Binder variants against the LexA DNA binding domain-containing protein

The target is the LexA DNA binding domain-containing protein from Enterobacteriaceae.

Target sequence: MEERKPLTDRQQQVLNALVDFHNMHGYPPTYTELAALIGVASGNAAFEHLRALVKKGYITIASGTARGIKVIGVNDTLALDEAEQVIRALLEGEESSADLAQEWLKRRGSAA

Starting minibinder sequence: SAAEDVRELRRLQRRLERSVRRLARAKARGEDVREARRRVIRSGAIFLLYYAQANARGLSPRIVQRFFRAIVALVRRAHRILAAPPQ

Every structure and binding outcome described here is computed, not measured.

The predicted grip of the Arg76Gln variant on the target neither tightens nor loosens. In the binder's third helix, Arg76 only grazes target Leu90, Ser97 and Ala98, and glutamine makes no lasting contact, so there seems little to lose. The starting design remains the template, the best design so far and the one on which each variant is built.

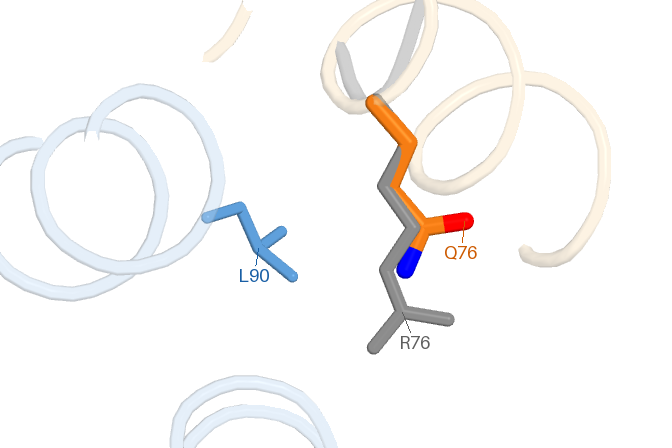
Arg76Gln near target Leu90, with the old side chain in gray, the new one in orange and the target residue in blue. Dashes in these pictures mark polar contacts in a single prediction; a bond that most other predictions lack is treated as absent in the text.

Versus the template, the variant with Tyr51Leu, Ala56Arg and Pro86Ala is predicted to be a far stronger binder. In the second helix, Leu51 rests against target Leu105 as the larger tyrosine did. Where Ala56 had no stable contact, arginine hydrogen-bonds to the backbone of target Arg108 and lies against Gly109, though it brings like charges close. Binder Gln65 gains a hydrogen bond to target Gln102, while loop position 86 stays out of the interface. This variant alone cannot divide the credit, and all three edits enter the template.

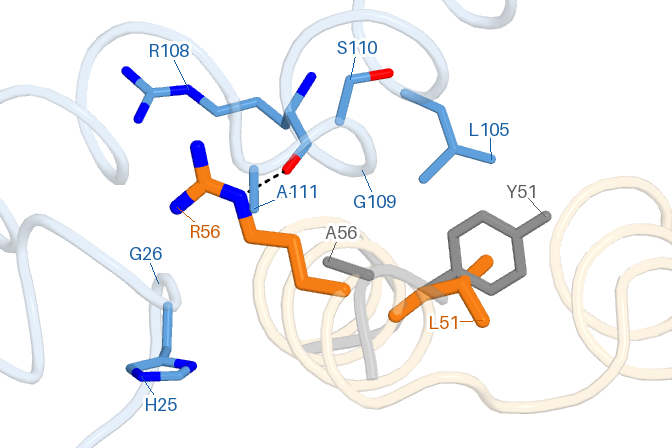
Ala56Arg and Tyr51Leu, with target residues including Leu105, Arg108 and Gly109.

The reversion Arg56Ala leaves predicted target binding preserved. Alanine gives up the hydrogen bond and the contact with target Gly109, and only brushes Arg108. The preceding gain therefore seems to come from the other edits, more plausibly Tyr51Leu, since it lies in the interface. The template keeps Arg56.

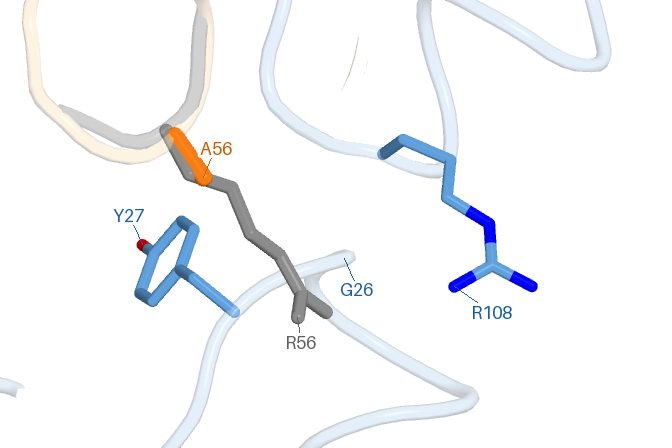
Arg56Ala beside target Gly26, Tyr27 and Arg108.

Under Arg42Lys, Leu51Lys and Arg56Glu, the computed affinity moves sharply downward. Lys42 keeps the salt bridge to target Glu84, and Glu56 trades a backbone hydrogen bond for a salt bridge with target Arg108. Lys51, however, almost loses touch with target Leu105, and the bond from binder Gln65 to target Gln102 disappears. Replacing a nonpolar contact with a charge at position 51 is a likely cause, though it is not tested alone.

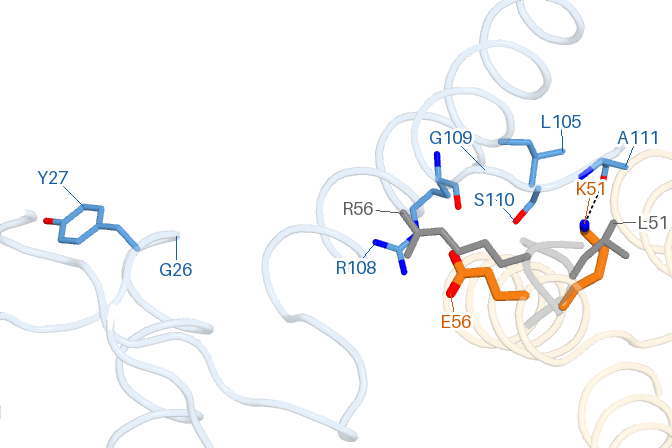
Arg56Glu and Leu51Lys, with target residues including Leu105, Arg108 and Ser110.

The modelled grip of the variant with Glu4Phe, Ala45Leu and Leu51Trp loosens greatly. In the template, Ala45 sits against target Ala83 and Glu84, Leu51 meets target Leu105, and Glu4, in the first helix, has no stable partner on the target. The variant cannot be placed reliably, so its contacts are unknown. Crowding at position 45 or 51 is a reasonable guess.

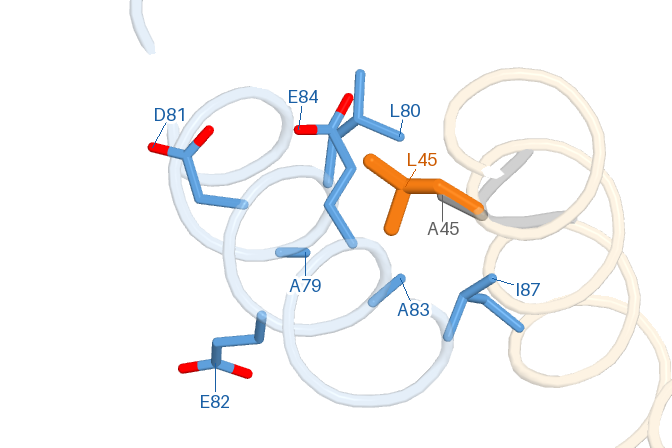
Ala45Leu overlaid on the template's pose, with target residues including Leu80, Ala83 and Glu84.

Versus the template, the Val75Leu variant is expected to be an equally good binder. Both side chains reach from the third helix to target Ile87, Leu90 and Leu91, and binder His79 adds a contact with target Glu92. This nonpolar patch appears to accept the extra carbon without rewarding it, and Val75 stays.

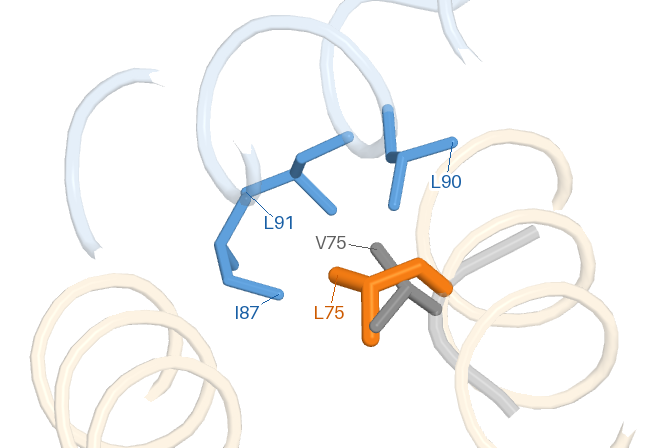
Val75Leu against target Ile87, Leu90 and Leu91.

With Ile41Trp, Val72Phe and Leu82Met, predicted target binding is greatly diminished. The original residues all lie along one target helix: Ile41 on Glu84 and Leu91, Val72 on Leu90, and Leu82 on Leu91. No trustworthy arrangement of the complex emerges for the variant. The aromatic rings may be too large to fit between the helices, but no single edit can be blamed.

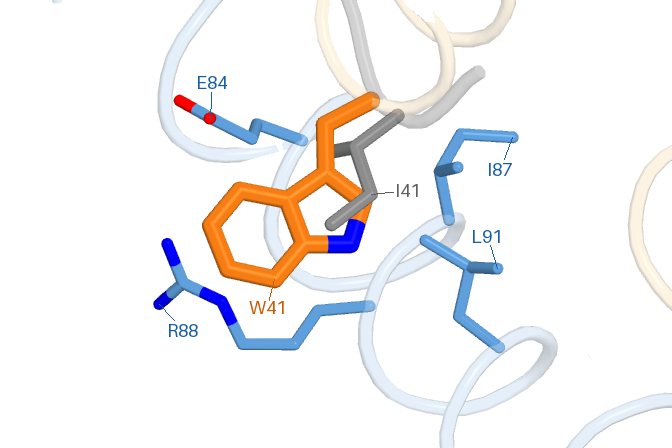
Ile41Trp with target Glu84, Ile87, Arg88 and Leu91.

Under Glu4Val, Gln53Ser and Val64Ile, the predicted affinity does not appreciably move. Position 4 still makes no lasting contact, Ser53 drops the glutamine's faint contacts with target Tyr27 and Asp76, and Ile64 skims target Leu105 as valine did. Binder Leu48 also loses its contact with target Ala83. The edited sites look peripheral, and the template is unchanged.

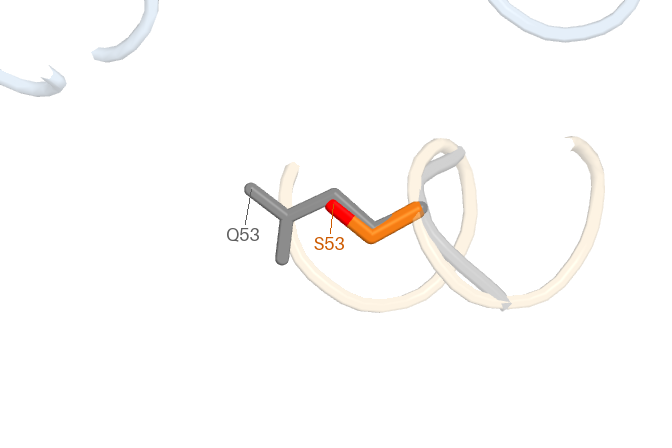
Gln53Ser, with no target residue near enough to be drawn.

The computed grip of the variant with Leu48Ile, Leu49Ala and Leu82Arg loosens. Ile48 retains target Ala83, Ile87 and Trp104 but no longer reaches Val86. Leu49 lay against target Ala79 and Leu80, whereas alanine makes only glancing contacts. Arg82 stays on target Leu91 and adds a salt bridge to Glu92. Thinner nonpolar packing along the binder's second helix probably outweighs that new charge pair, though the effects are not separated.

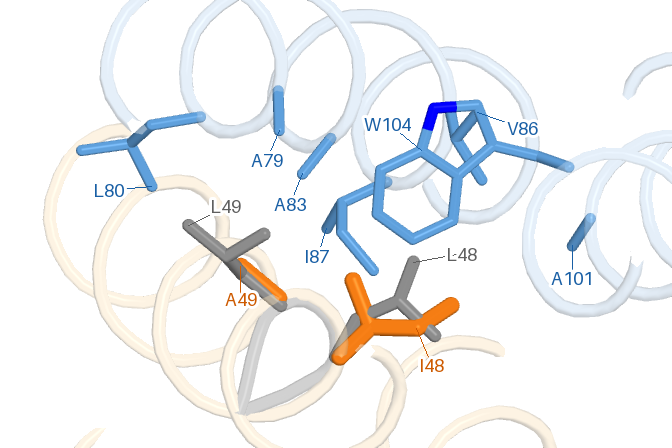
Leu48Ile and Leu49Ala, with target residues including Ala79, Leu80, Val86 and Trp104.

Versus the template, the Ala45Tyr variant is predicted to be the weaker binder. Tyrosine keeps the alanine's contacts with target Ala83 and Glu84 and extends to Leu80, but the salt bridge between binder Arg42 and target Glu84 is lost. Alanine lets helices approach closely, and a ring here seems to disrupt more than its added surface repays.

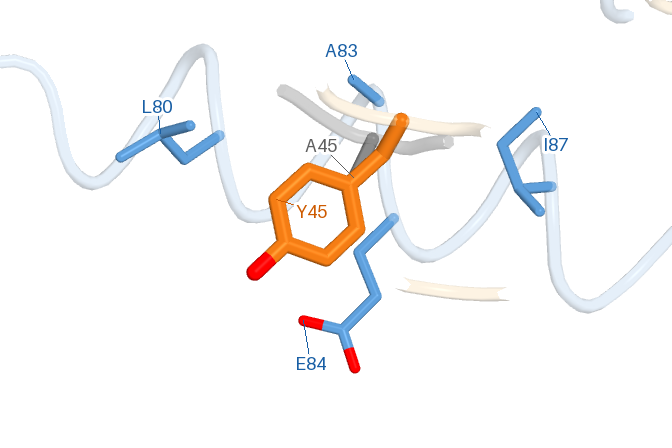
Ala45Tyr against target Leu80, Ala83, Glu84 and Ile87.

In the Arg56Ser variant, modelled target binding is preserved. Serine still touches target Gly109, but has neither the hydrogen bond to the Arg108 backbone nor the unfavorable charge beside that residue. These changes may offset each other, or both may matter little, and either reading also fits alanine here. Arg56 remains in the template.

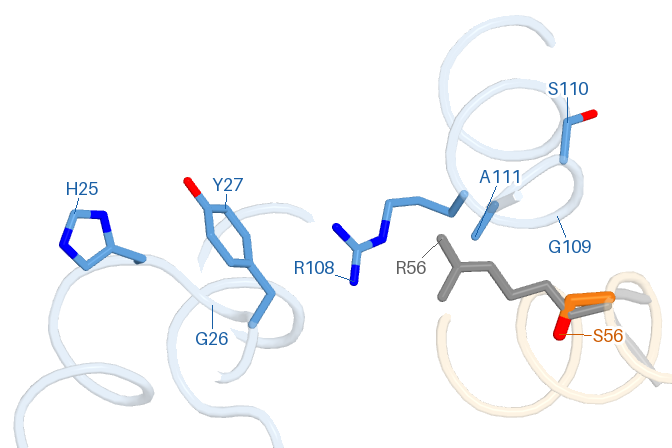
Arg56Ser, with target residues including Tyr27, Arg108 and Gly109.

Under Val75Glu, the expected affinity stays about level. Glutamate keeps the valine's contacts with target Ile87 and Leu90 and loses Leu91, while binder Arg56 and His79 pick up target Ala111 and Glu92, respectively. A charge beside a nonpolar patch is usually costly, and the contacts do not clearly explain why this one is tolerated. The edit is not carried forward.

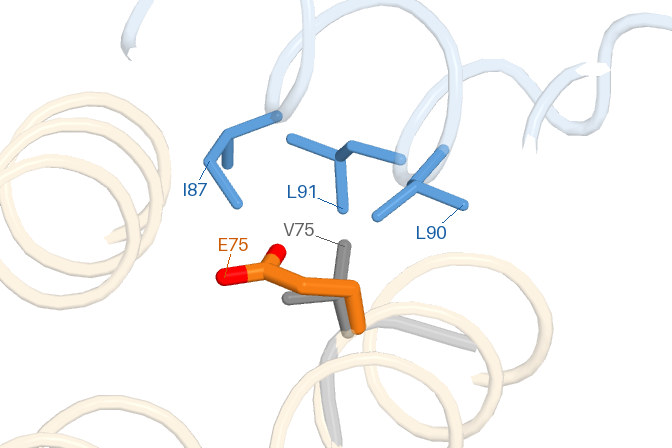
Val75Glu beside target Ile87, Leu90 and Leu91.

The predicted grip of the variant with Ala45Trp, Arg57Val and His79Asn loosens markedly. Trp45 reaches target Leu80 as tyrosine did, and binder Arg42 again loses its salt bridge to target Glu84, although binder Leu49 gains contact with target Ala83 and Trp104. Val57 gives up the arginine's contact with target Tyr27. Asn79 keeps the hydrogen bond to the backbone of target Leu91 but no longer touches Gly93. Bulk at position 45 is the recurring suspect, and the other edits may add to the loss.

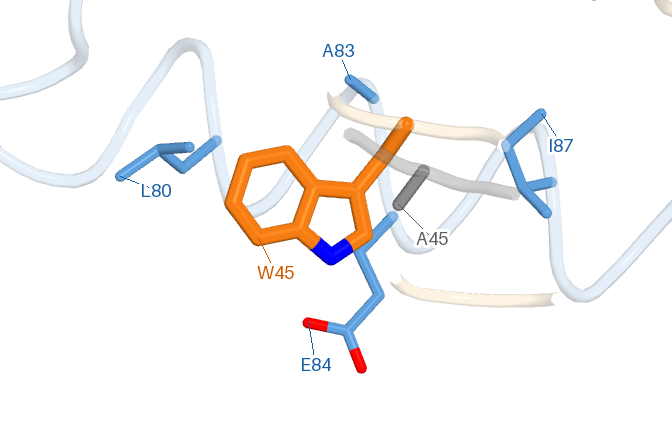
Ala45Trp against target Leu80, Ala83, Glu84 and Ile87.

Versus the template, the Gly44Trp variant is computed to be a far weaker binder. Gly44, in the second helix, lies just within reach of target Ile87, and with tryptophan there the binder finds no dependable placement. The glycine's sparse contact probably marks a narrow gap, too tight for an indole ring.

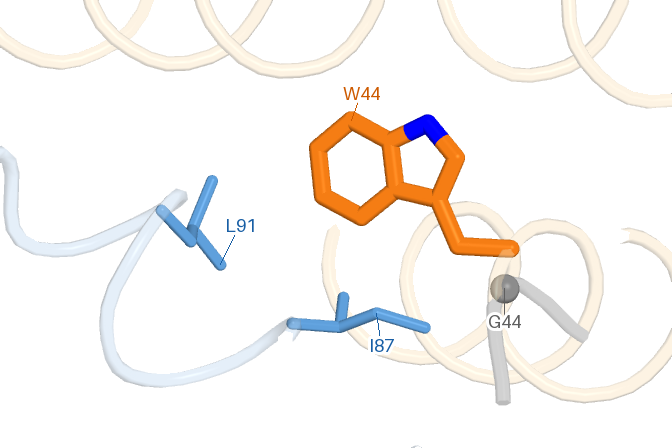
Gly44Trp with target Ile87 and Leu91.

With Asn55Ser, predicted target binding is enhanced. Asn55, late in the second helix, rests against target Gly109. Serine keeps that contact and adds a hydrogen bond to the Gly109 backbone, and the backbone of binder Arg56 now bonds to it as well. Gly109 ends a target helix, where backbone groups often lack partners, and the short hydroxyl side chain seems to fit there better than the longer amide. Ser55 joins the template.

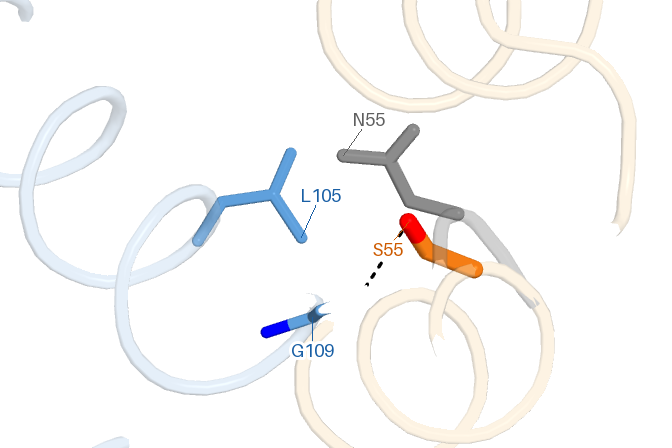
Asn55Ser beside target Leu105 and Gly109.

Under Arg37Leu, Arg56Leu and Phe68Leu, the modelled affinity moves downward. Leu37 still meets target Leu91 but cannot form the arginine's salt bridge to Glu92. Leu56 touches target Gly109 without the former hydrogen bonds to it and Arg108. In the third helix, Leu68 keeps target Gln102 and Leu105 but loses Ala101, and binder Leu48 also parts from target Ile87. Given the earlier tolerance at position 56, the lost salt bridge and aromatic packing are the likelier causes.

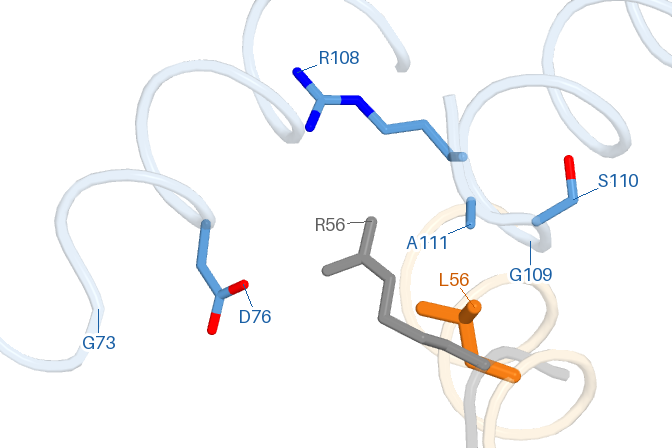
Arg56Leu, with target residues including Arg108, Gly109 and Ser110.

The expected grip of the variant with Gly44Ala, Arg56Ala and Arg76Gln neither tightens nor loosens. Ala44 settles against target Ile87, which glycine only grazed, suggesting room for a methyl group. Ala56 loses the hydrogen bond to target Arg108 but keeps the backbone bond to Gly109, which needs no particular side chain. Gln76 sheds a faint contact with target Ala98. The template stays as it is.

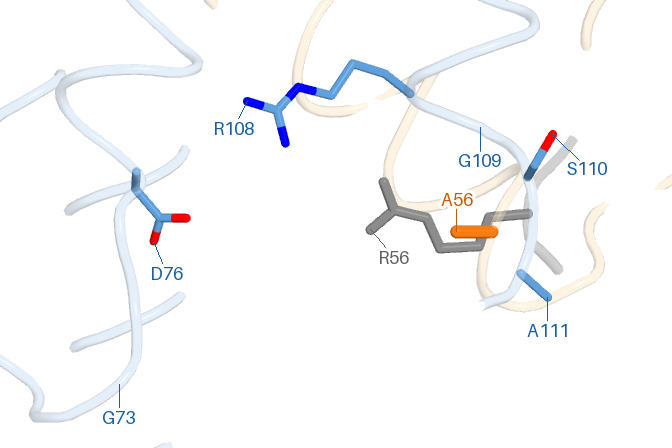
Arg56Ala, with target residues including Arg108, Gly109 and Ser110.

Versus the template, the Leu48Trp variant is predicted to be a much weaker binder. Leu48 sits among target Val86, Ile87 and Trp104, bridging two target helices. Tryptophan keeps these and also reaches Leu90, Ala101 and Leu105, yet binder Ala52 comes off target Trp104, and binder Arg56 loses its hydrogen bond to target Arg108. The large ring may act as a wedge, touching more while unseating its neighbors.

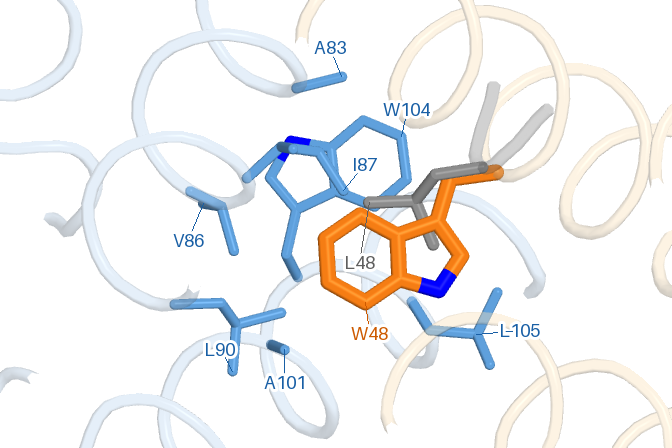
Leu48Trp among target residues including Val86, Ile87, Leu90 and Trp104.

The best design overall is the starting binder with Tyr51Leu, Asn55Ser, Ala56Arg and Pro86Ala. It is predicted to bind far better than the start, and its interface is modelled with confidence.

Final sequence: SAAEDVRELRRLQRRLERSVRRLARAKARGEDVREARRRVIRSGAIFLLYLAQASRRGLSPRIVQRFFRAIVALVRRAHRILAAPAQ

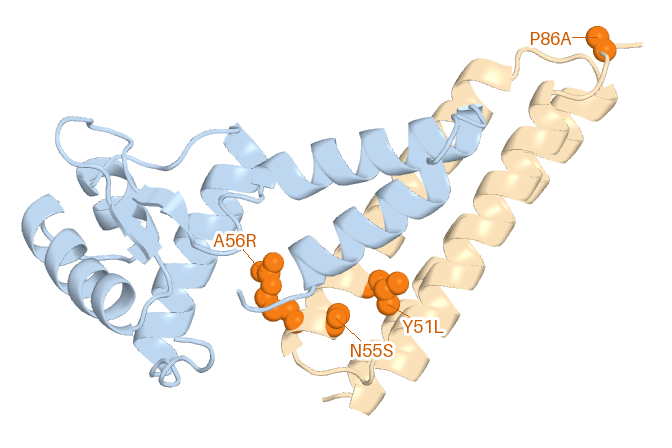
The whole final complex, with the target in pale blue, the binder in pale orange and the side chains that differ from the start as orange spheres.

The predictions favor a binder whose second and third helices lay closely fitted nonpolar side chains on the target's helices. Binder Leu48 meets target Val86, Ile87 and Trp104, Leu49 covers target Ala79 and Leu80, and Leu51 and Phe68 share target Leu105. Binder Ile41, Val72, Val75 and Leu82 cover the surface around target Leu90 and Leu91. Leucine looks the best of the residues tried at position 51, though that position changes only alongside others. Small residues are favored where the helices seem closest: glycine or alanine at 44, and alanine at 45.

Around this core, the predictions favor serine at binder position 55, hydrogen-bonded to the backbone of target Gly109, the only gain traced to a single edit. Less directly, they support keeping the salt bridges from binder Arg37 to target Glu92 and from binder Arg42 to target Glu84. Binder positions 56, 75 and 76 tolerate the single edits tried. The clearest things to avoid are large aromatic side chains at 44, 45 and 48, each of which lowers predicted binding on its own, even where it touches more of the target. Combined edits also caution against bulk at 41 and 72, lysine or tryptophan at 51, and smaller side chains at 49 and 68.